Fitting a nanobody to an ArsR/SmtB family metalloregulator

A loop glutamate, lying just before a pair of short strands, marks this site on an ArsR/SmtB family transcription factor from Actinomycetes. The binder is a nanobody, numbered sequentially along its chain, as is the target. All structures here are computed, and every change in binding is a prediction, not a measurement.

Target sequence: MAMDRLCVSADIAAGVSPAAALFHSLGDETRLRIVQRLSRGEARVVDLTTELGLAQSTVSKHLACLRGCGLVDYRAEGRQSFYALTRPELMDLLASAEHLLAATGHDVTLRPAGEMR

Starting nanobody: EVQLLESGGGLVQAGDSLRLSCAASGRTYYDYTMGWFRQAPGKEREFVAAISLSDGSTYYADSVKGRFTISRDNAKNTVYLQMNSLKPEDTAIYYCAALFQRHRHFVRDEKFYYYWGQGTQVTVSS

Structure prediction before any mutation:
Amino acid sequence: MAMDRLCVSADIAAGVSPAAALFHSLGDETRLRIVQRLSRGEARVVDLTTELGLAQSTVSKHLACLRGCGLVDYRAEGRQSFYALTRPELMDLLASAEHLLAATGHDVTLRPAGEMR
Amino acid sequence: EVQLLESGGGLVQAGDSLRLSCAASGRTYYDYTMGWFRQAPGKEREFVAAISLSDGSTYYADSVKGRFTISRDNAKNTVYLQMNSLKPEDTAIYYCAALFQRHRHFVRDEKFYYYWGQGTQVTVSS
Repeated sequence: MAMDRLCVSADIAAGVSPAAALFHSLGDETRLRIVQRLSRGEARVVDLTTELGLAQSTVSKHLACLRGCGLVDYRAEGRQSFYALTRPELMDLLASAEHLLAATGHDVTLRPAGEMR
Repeated sequence: EVQLLESGGGLVQAGDSLRLSCAASGRTYYDYTMGWFRQAPGKEREFVAAISLSDGSTYYADSVKGRFTISRDNAKNTVYLQMNSLKPEDTAIYYCAALFQRHRHFVRDEKFYYYWGQGTQVTVSS
């Protein structure tokens, strides 16, 4: 299974289970930083490059990967494209990851902090 | 988890008014946008109205503009949809939904709404 609806790298593109592909795609630190930022709200590519200190080609590549996995989508408004997370299940997964990390002694925030801490 | 509970649906005659309510409970982010969608028999679900709980901005489908008003209770996690001058084509199941991130460019697109109520039936007879 190559690039159907899964965000996969060339190293695991063929024959890997969808679960392995999902966790592999989320195991990229740069892609996680993008997901983390998008969990706080929509963003343009330029917002991501500026806020994360990343090249535009890097951000675009990771967004294409996330979109191929169905985890983000975009909407054009004039000449700008705005990206957002599409799956509430991803937010639940991130919450579970935070809980697991806390149980192993790591205080990591993956979802929006909000005012309700 | 946010839970949404709609109320206020019913059977009315054309020209009547009806007010729907959507109460949100559970864990909350104050950056929610809450919206109403509706689905008539045999049709796709369509956007009706939304209100941002962070800044009060409102959004309406063209088909309901001027007849429907979305509002919020500042003291509660509740939004209201006041539906005036109802028409038979307004007959549908009305769903409340929540978009808990700031997504002003996505408020009309149902796939970005994370939480959904079970719906309340509105029937407008001629």

The starting design binds mainly through its CDR3 loop, which covers the target's Glu42 and neighboring strands and reaches Pro88 and Met91 in a helix. Each step makes substitutions in the nanobody and compares the result with the baseline, the best design so far.

Step 1. What does R104Y/F112I do in CDR3?

Prediction: The pair is tolerated, with about the same affinity. Tyr104 keeps the arginine's hydrogen bond to the target's Glu42, which uses the binder's backbone and so needs no particular side chain. Phe112 lies against the target's Asp73, Ala84, Leu85 and Thr86, whereas the smaller Ile112 keeps only Thr86. Small gains elsewhere may compensate. The baseline stays.

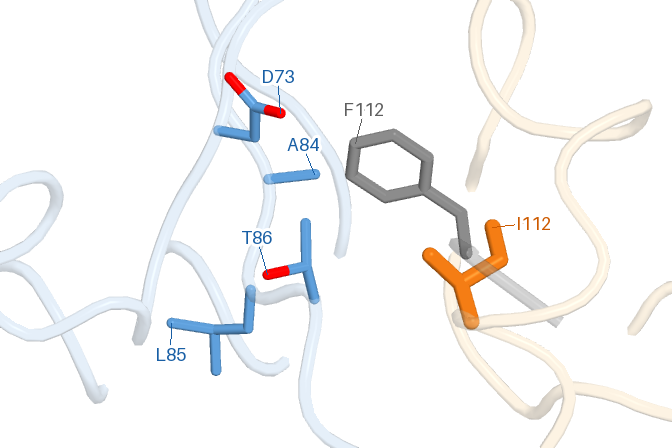
F112I beside the target's Asp73, Ala84, Leu85 and Thr86, with the old side chain gray, the new one orange and target residues blue. Throughout, dashed lines are the polar contacts of just the one model drawn; only those that persist from model to model count as bonds in the text.

Step 2. How does F100I/F112I fare, also in CDR3?

Prediction: This design binds much more tightly. Ile100, like the phenylalanine, rests against the target's Met91, a good partner for a hydrophobic side chain. Ile112 again keeps only Thr86, and binder Arg102 gains a backbone hydrogen bond with the target's Arg40, as in step 1. The comparison points toward F100I, though it is never tested alone and the similar contacts leave the size of the gain unexplained. Both substitutions enter the baseline.

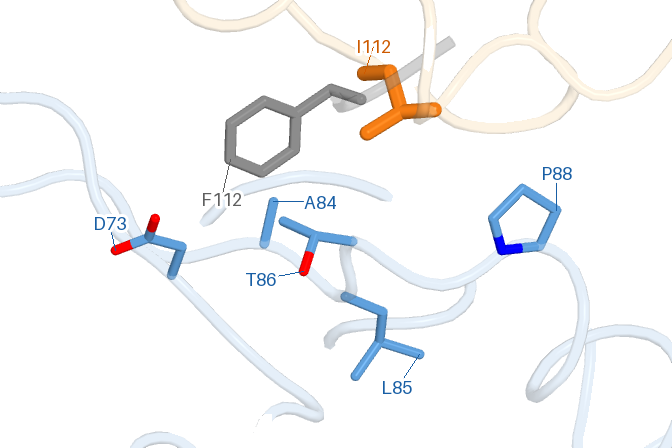
F112I with the target's Asp73, Ala84, Leu85, Thr86 and Pro88.

Step 3. What follows from H105N, in the middle of CDR3?

Prediction: It strongly destabilizes the complex, leaving no reliable binding model. In the baseline, His105 hydrogen-bonds to the target's Glu42 and Glu77 and nestles against Arg75 and Phe82. Asparagine can also donate hydrogen bonds, but probably fills this space less well than the ring. His105 stays.

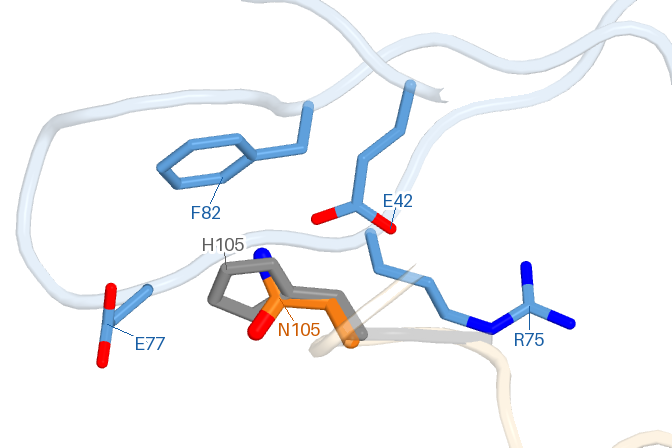
H105N, overlaid on the baseline pose, with the target's Glu42, Arg75, Glu77 and Phe82.

Step 4. What about I100L/H105N/F106D, all in CDR3?

Prediction: The set is severely damaging, and no dependable pose emerges. Baseline Phe106 spreads across the target's strands, including Tyr74, Phe82 and Ala84. Aspartate would replace that broad nonpolar surface with a charge near the target's Glu42 and Asp73. H105N is already costly alone, however, so neither F106D nor I100L can be judged separately. None is kept.

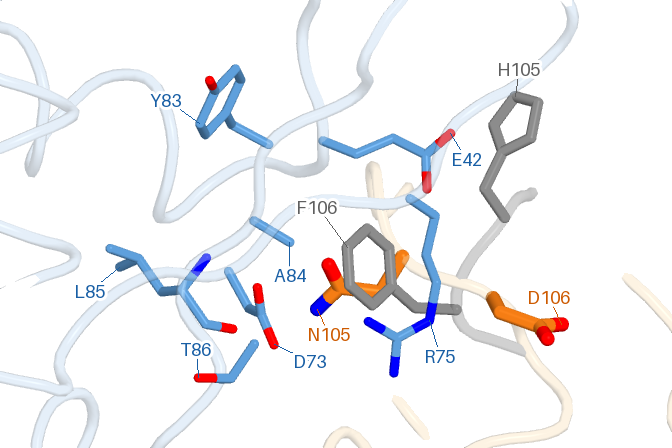
F106D and H105N, overlaid on the baseline pose, near the target's Glu42, Asp73, Arg75 and Ala84.

Step 5. How does Y29S/Q101I, spanning CDR1 and CDR3, compare?

Prediction: Binding is much weaker, and the nanobody cannot be placed with confidence. In the baseline, Tyr29 covers Ala113 and Gly114 in the target's tail, while Gln101 hydrogen-bonds to the backbone of the target's Leu38. Serine offers less surface, and an isoleucine side chain cannot make that bond. Either could matter, and both are dropped.

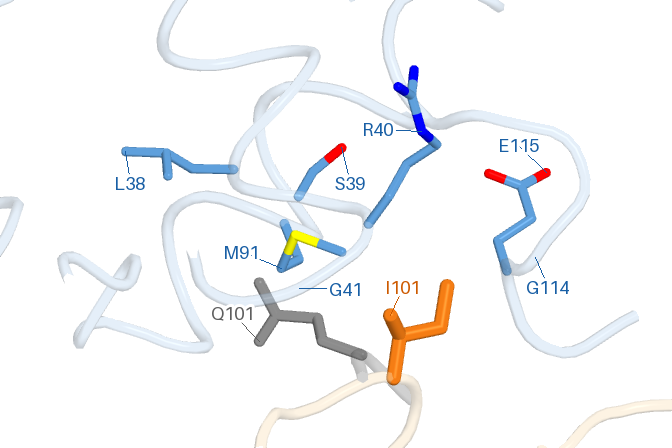
Q101I among the target's Leu38, Ser39, Arg40 and Met91.

Step 6. What comes of Y29N/H103A/D109L in the same two loops?

Prediction: The combination is expected to enhance affinity. Asn29 only grazes the target's tail. Ala103 still touches the target's Glu42 but lacks the histidine's hydrogen bond to it. Position 109 trades a salt bridge with the target's Arg75 for leucine contact with Thr86. Meanwhile, binder Gln101 moves its hydrogen bond to the backbone of the target's Leu85. The loop may sit better overall, but no single substitution can take the credit. All three join the baseline.

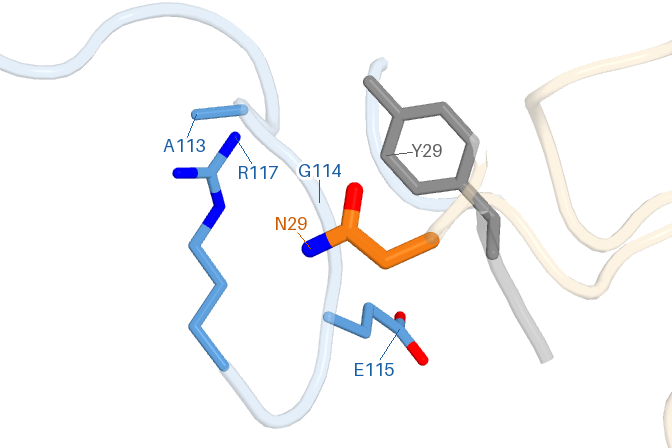
Y29N beside the target's Ala113, Gly114, Glu115 and Arg117.

Step 7. What is the effect of N29S/Y30S/I112W, in CDR1 and CDR3?

Prediction: It greatly destabilizes the complex, and no trustworthy arrangement is found. Baseline Asn29 and Ile112 only brush the target, but Tyr30 lies against its Ala113 and Gly114. Losing that ring could loosen the tail, or bulky tryptophan could crowd the region around the target's Thr86. The baseline stands.

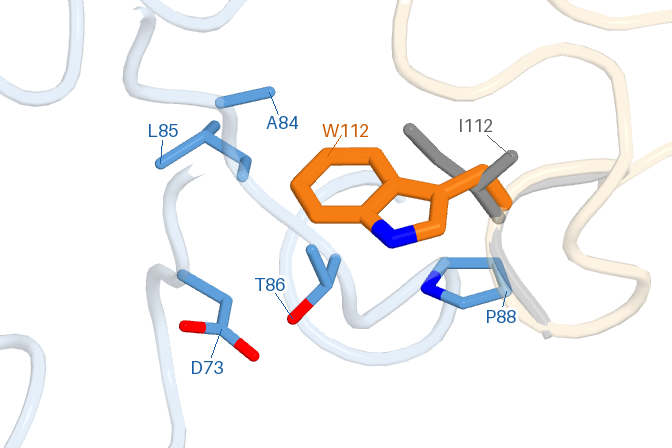
I112W, overlaid on the baseline pose, with the target's Asp73, Ala84, Thr86 and Pro88.

Step 8. What does A103D do on its own in CDR3?

Prediction: Affinity falls sharply. Where alanine simply touches the target's Glu42, aspartate hydrogen-bonds to its backbone but brings a negative charge close to its acidic side chain. Binder Gln101 also loses its bond to the target's Leu85. Repulsion plausibly outweighs the new bond, consistent with histidine and alanine both being accepted here. Ala103 stays.

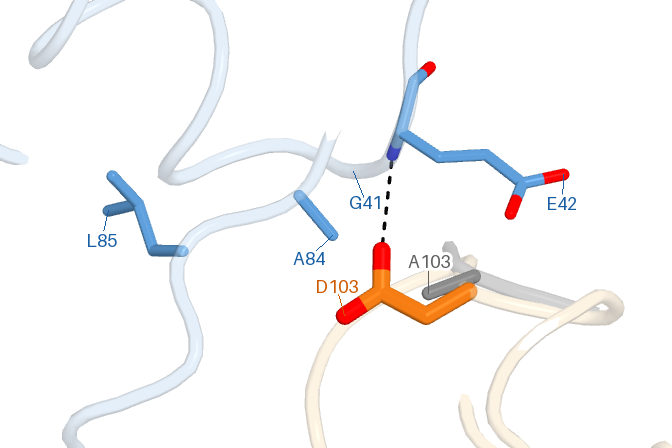
A103D near the target's Gly41, Glu42, Ala84 and Leu85.

Step 9. How does the CDR3 pair F106N/Y114D perform?

Prediction: It is highly damaging, with no credible pose. Phe106 no longer supplies a ring to cover the strands. Baseline Tyr114 rests on the target's Pro88 and Met91 and hydrogen-bonds to its Asp92 and Arg111. Aspartate has less reach and could repel Asp92. The two losses cannot be separated, and neither substitution is kept.

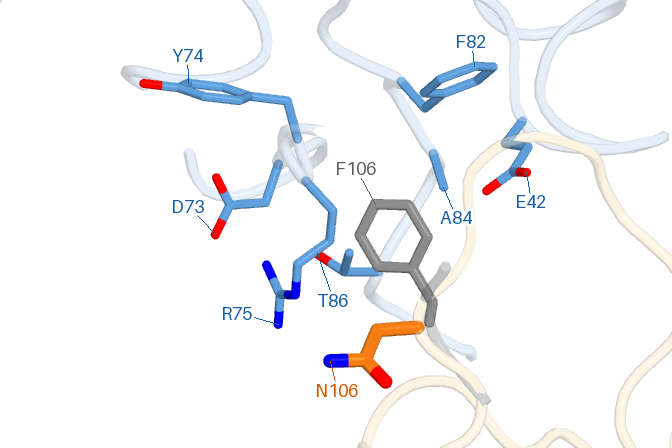
F106N, overlaid on the baseline pose, with the target's Asp73, Tyr74, Arg75, Phe82 and Ala84.

Step 10. What happens with Y30D/R102S/R104N, across CDR1 and CDR3?

Prediction: The variant binds far more weakly. Asp30 loses the tyrosine's hold on the target's tail. Ser102 keeps backbone pairing with the target's Glu42 but not Arg40. Asn104 makes a backbone bond to Glu42 but gives up the arginine's salt bridge with the target's Glu77. Removing positive charge beside these glutamates may hurt, although step 1 tolerates tyrosine at 104 in an earlier design. The baseline is unchanged.

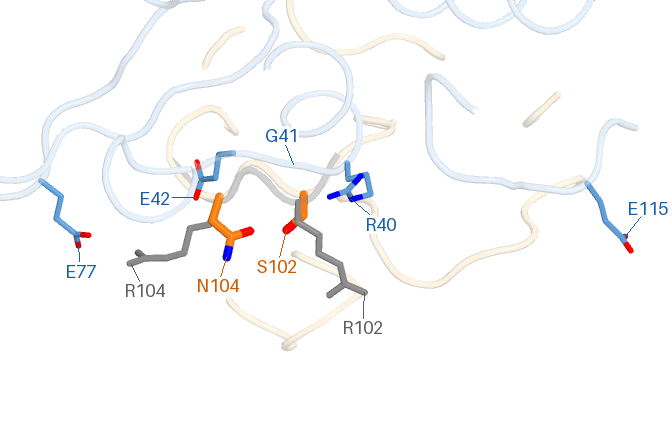
R102S and R104N with the target's Arg40, Glu42, Glu77 and Glu115.

Step 11. What does T33A do in CDR1?

Prediction: It stabilizes the complex. Neither threonine nor alanine makes lasting contact with the target, so the effect appears indirect. The backbones of binder Thr28 and Asp31 now hydrogen-bond to the target's terminal Arg117, and Leu53 of CDR2 leans against it. The smaller side chain may let these loops settle around the tail. T33A is carried forward.

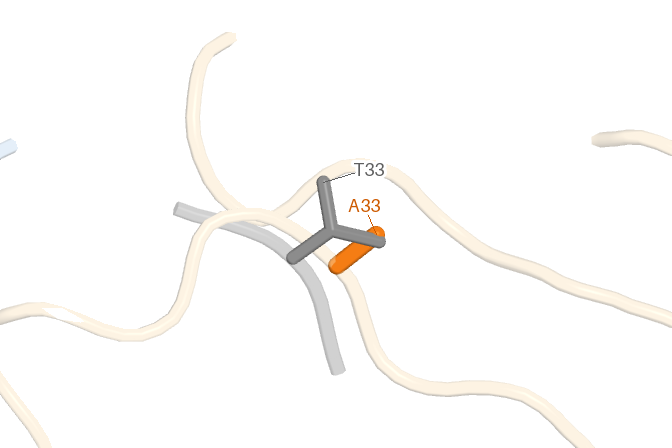
T33A, with no target residue close enough to be drawn.

Step 12. How does H105N/K111R in CDR3 compare?

Prediction: It is expected to reduce affinity. Asn105 keeps hydrogen bonds to the target's Glu42 and Glu77 but loses the histidine's contact with Arg75 and Phe82, suggesting that the ring's shape matters. The binder's new Arg111 gains a salt bridge to the target's Asp73 and a bond to the Thr86 backbone, yet remains near the positive Arg87, as the lysine does. The Arg117 contacts gained in step 11 disappear. Both substitutions are dropped.

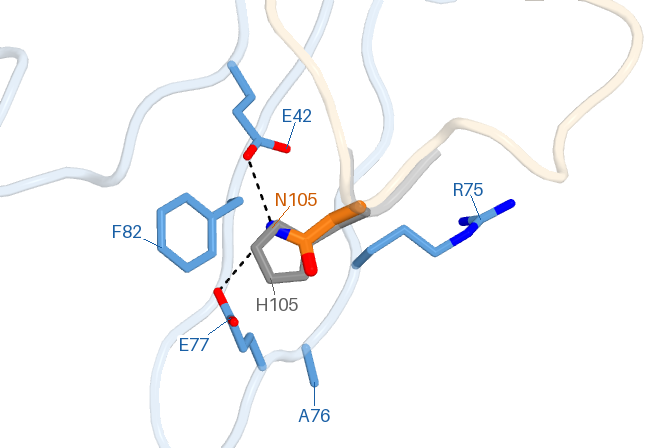
H105N with the target's Glu42, Arg75, Glu77 and Phe82.

Step 13. What results from N29L/S54Q/Y114D, one in each CDR?

Prediction: Binding weakens greatly, and the pose becomes uncertain. Baseline Asn29 now touches the target's Met116 and pairs with Arg117 through its backbone, while Ser54 only skims Arg117. Their replacements could disturb the tail. Y114D again removes the ring from the target's Pro88 and Met91, making it a suspect, though it is never isolated. The baseline holds.

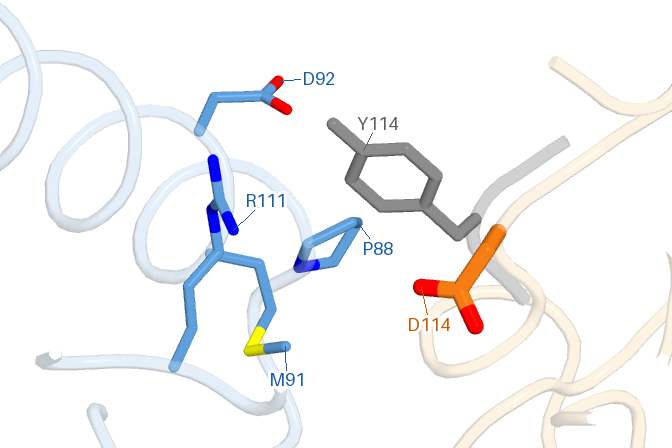
Y114D beside the target's Pro88, Met91, Asp92 and Arg111.

Step 14. What about Y113H alone, near the end of CDR3?

Prediction: It is strongly damaging, and no convincing complex is modelled. Binder Tyr113 makes only glancing contact with the target's Pro88, so direct contacts do not explain the loss. It may support the shape of CDR3, and it is retained.

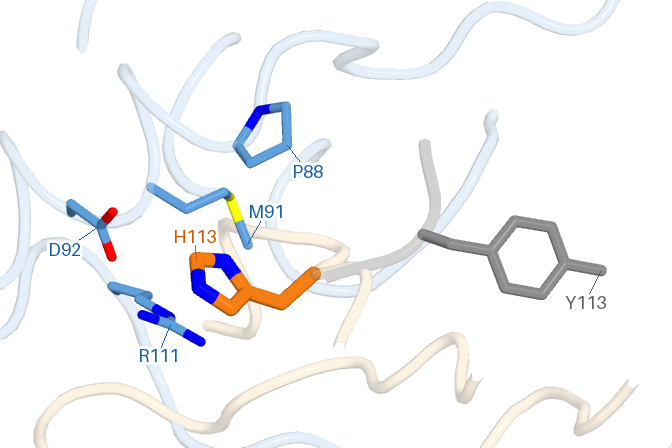
Y113H, overlaid on the baseline pose, near the target's Pro88, Met91, Asp92 and Arg111.

Step 15. How does R102I/F106L fare in CDR3?

Prediction: Affinity drops steeply, with no well-defined binding mode. Baseline Arg102 pairs with the backbone of the target's Arg40 and Glu42 and forms a salt bridge with its Glu115, which isoleucine cannot supply. Leucine at 106 stays hydrophobic but lacks the flat ring that covers the strands. Either may contribute, and neither is kept.

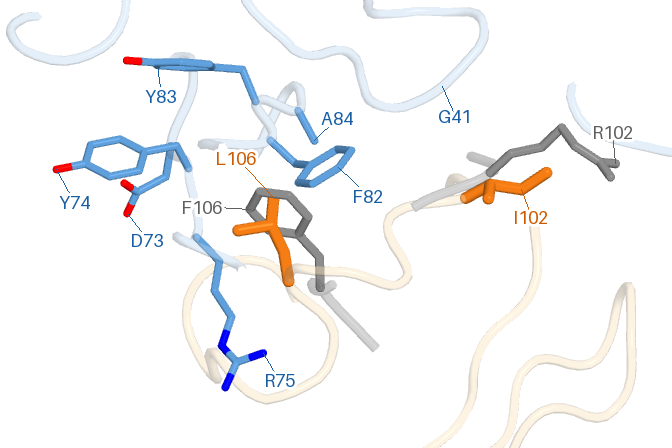
F106L and R102I with the target's Gly41, Asp73, Arg75, Phe82 and Ala84.

The best design overall comes from step 11 and carries Y29N/T33A/F100I/H103A/D109L/F112I. It is predicted to bind much more tightly than the starting nanobody, with moderate confidence in the modelled interface.

Final nanobody: EVQLLESGGGLVQAGDSLRLSCAASGRTNYDYAMGWFRQAPGKEREFVAAISLSDGSTYYADSVKGRFTISRDNAKNTVYLQMNSLKPEDTAIYYCAALIQRARHFVRLEKIYYYWGQGTQVTVSS

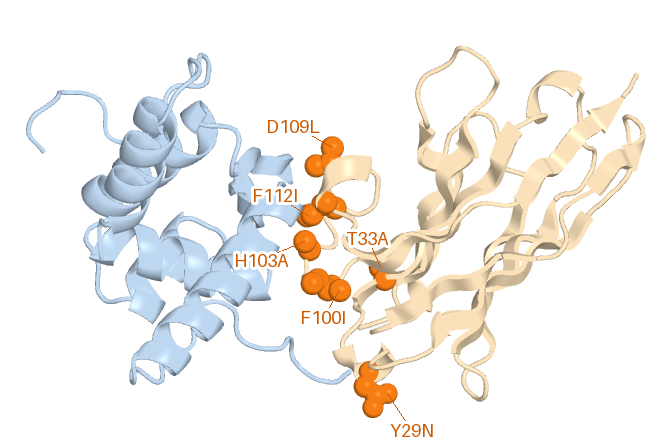
The final complex, with the target pale blue, the nanobody pale orange and side chains that differ from the start as orange spheres.

The predictions favor a CDR3 that follows the target's Glu42 with backbone hydrogen bonds, with histidine at binder position 105 against Glu77 and Phe82 and a small, uncharged residue at 103. They favor phenylalanine at 106 across the strands, and isoleucine at 100 and tyrosine at 114 against the target's Met91. Binder Gln101 supplies a hydrogen bond, and arginines at 102 and 104 complement the target's Glu115 and Glu77. In CDR1, Tyr30 covers the target's tail, and alanine at 33 appears to help its neighbors hold Arg117. Support is firmest for binder positions 33, 103, 105 and 113, each changed alone. The predictions argue against negative charge beside the target's Glu42, against shrinking the rings at binder positions 105, 106 and 114, and against treating Tyr113 as dispensable because it makes so little contact.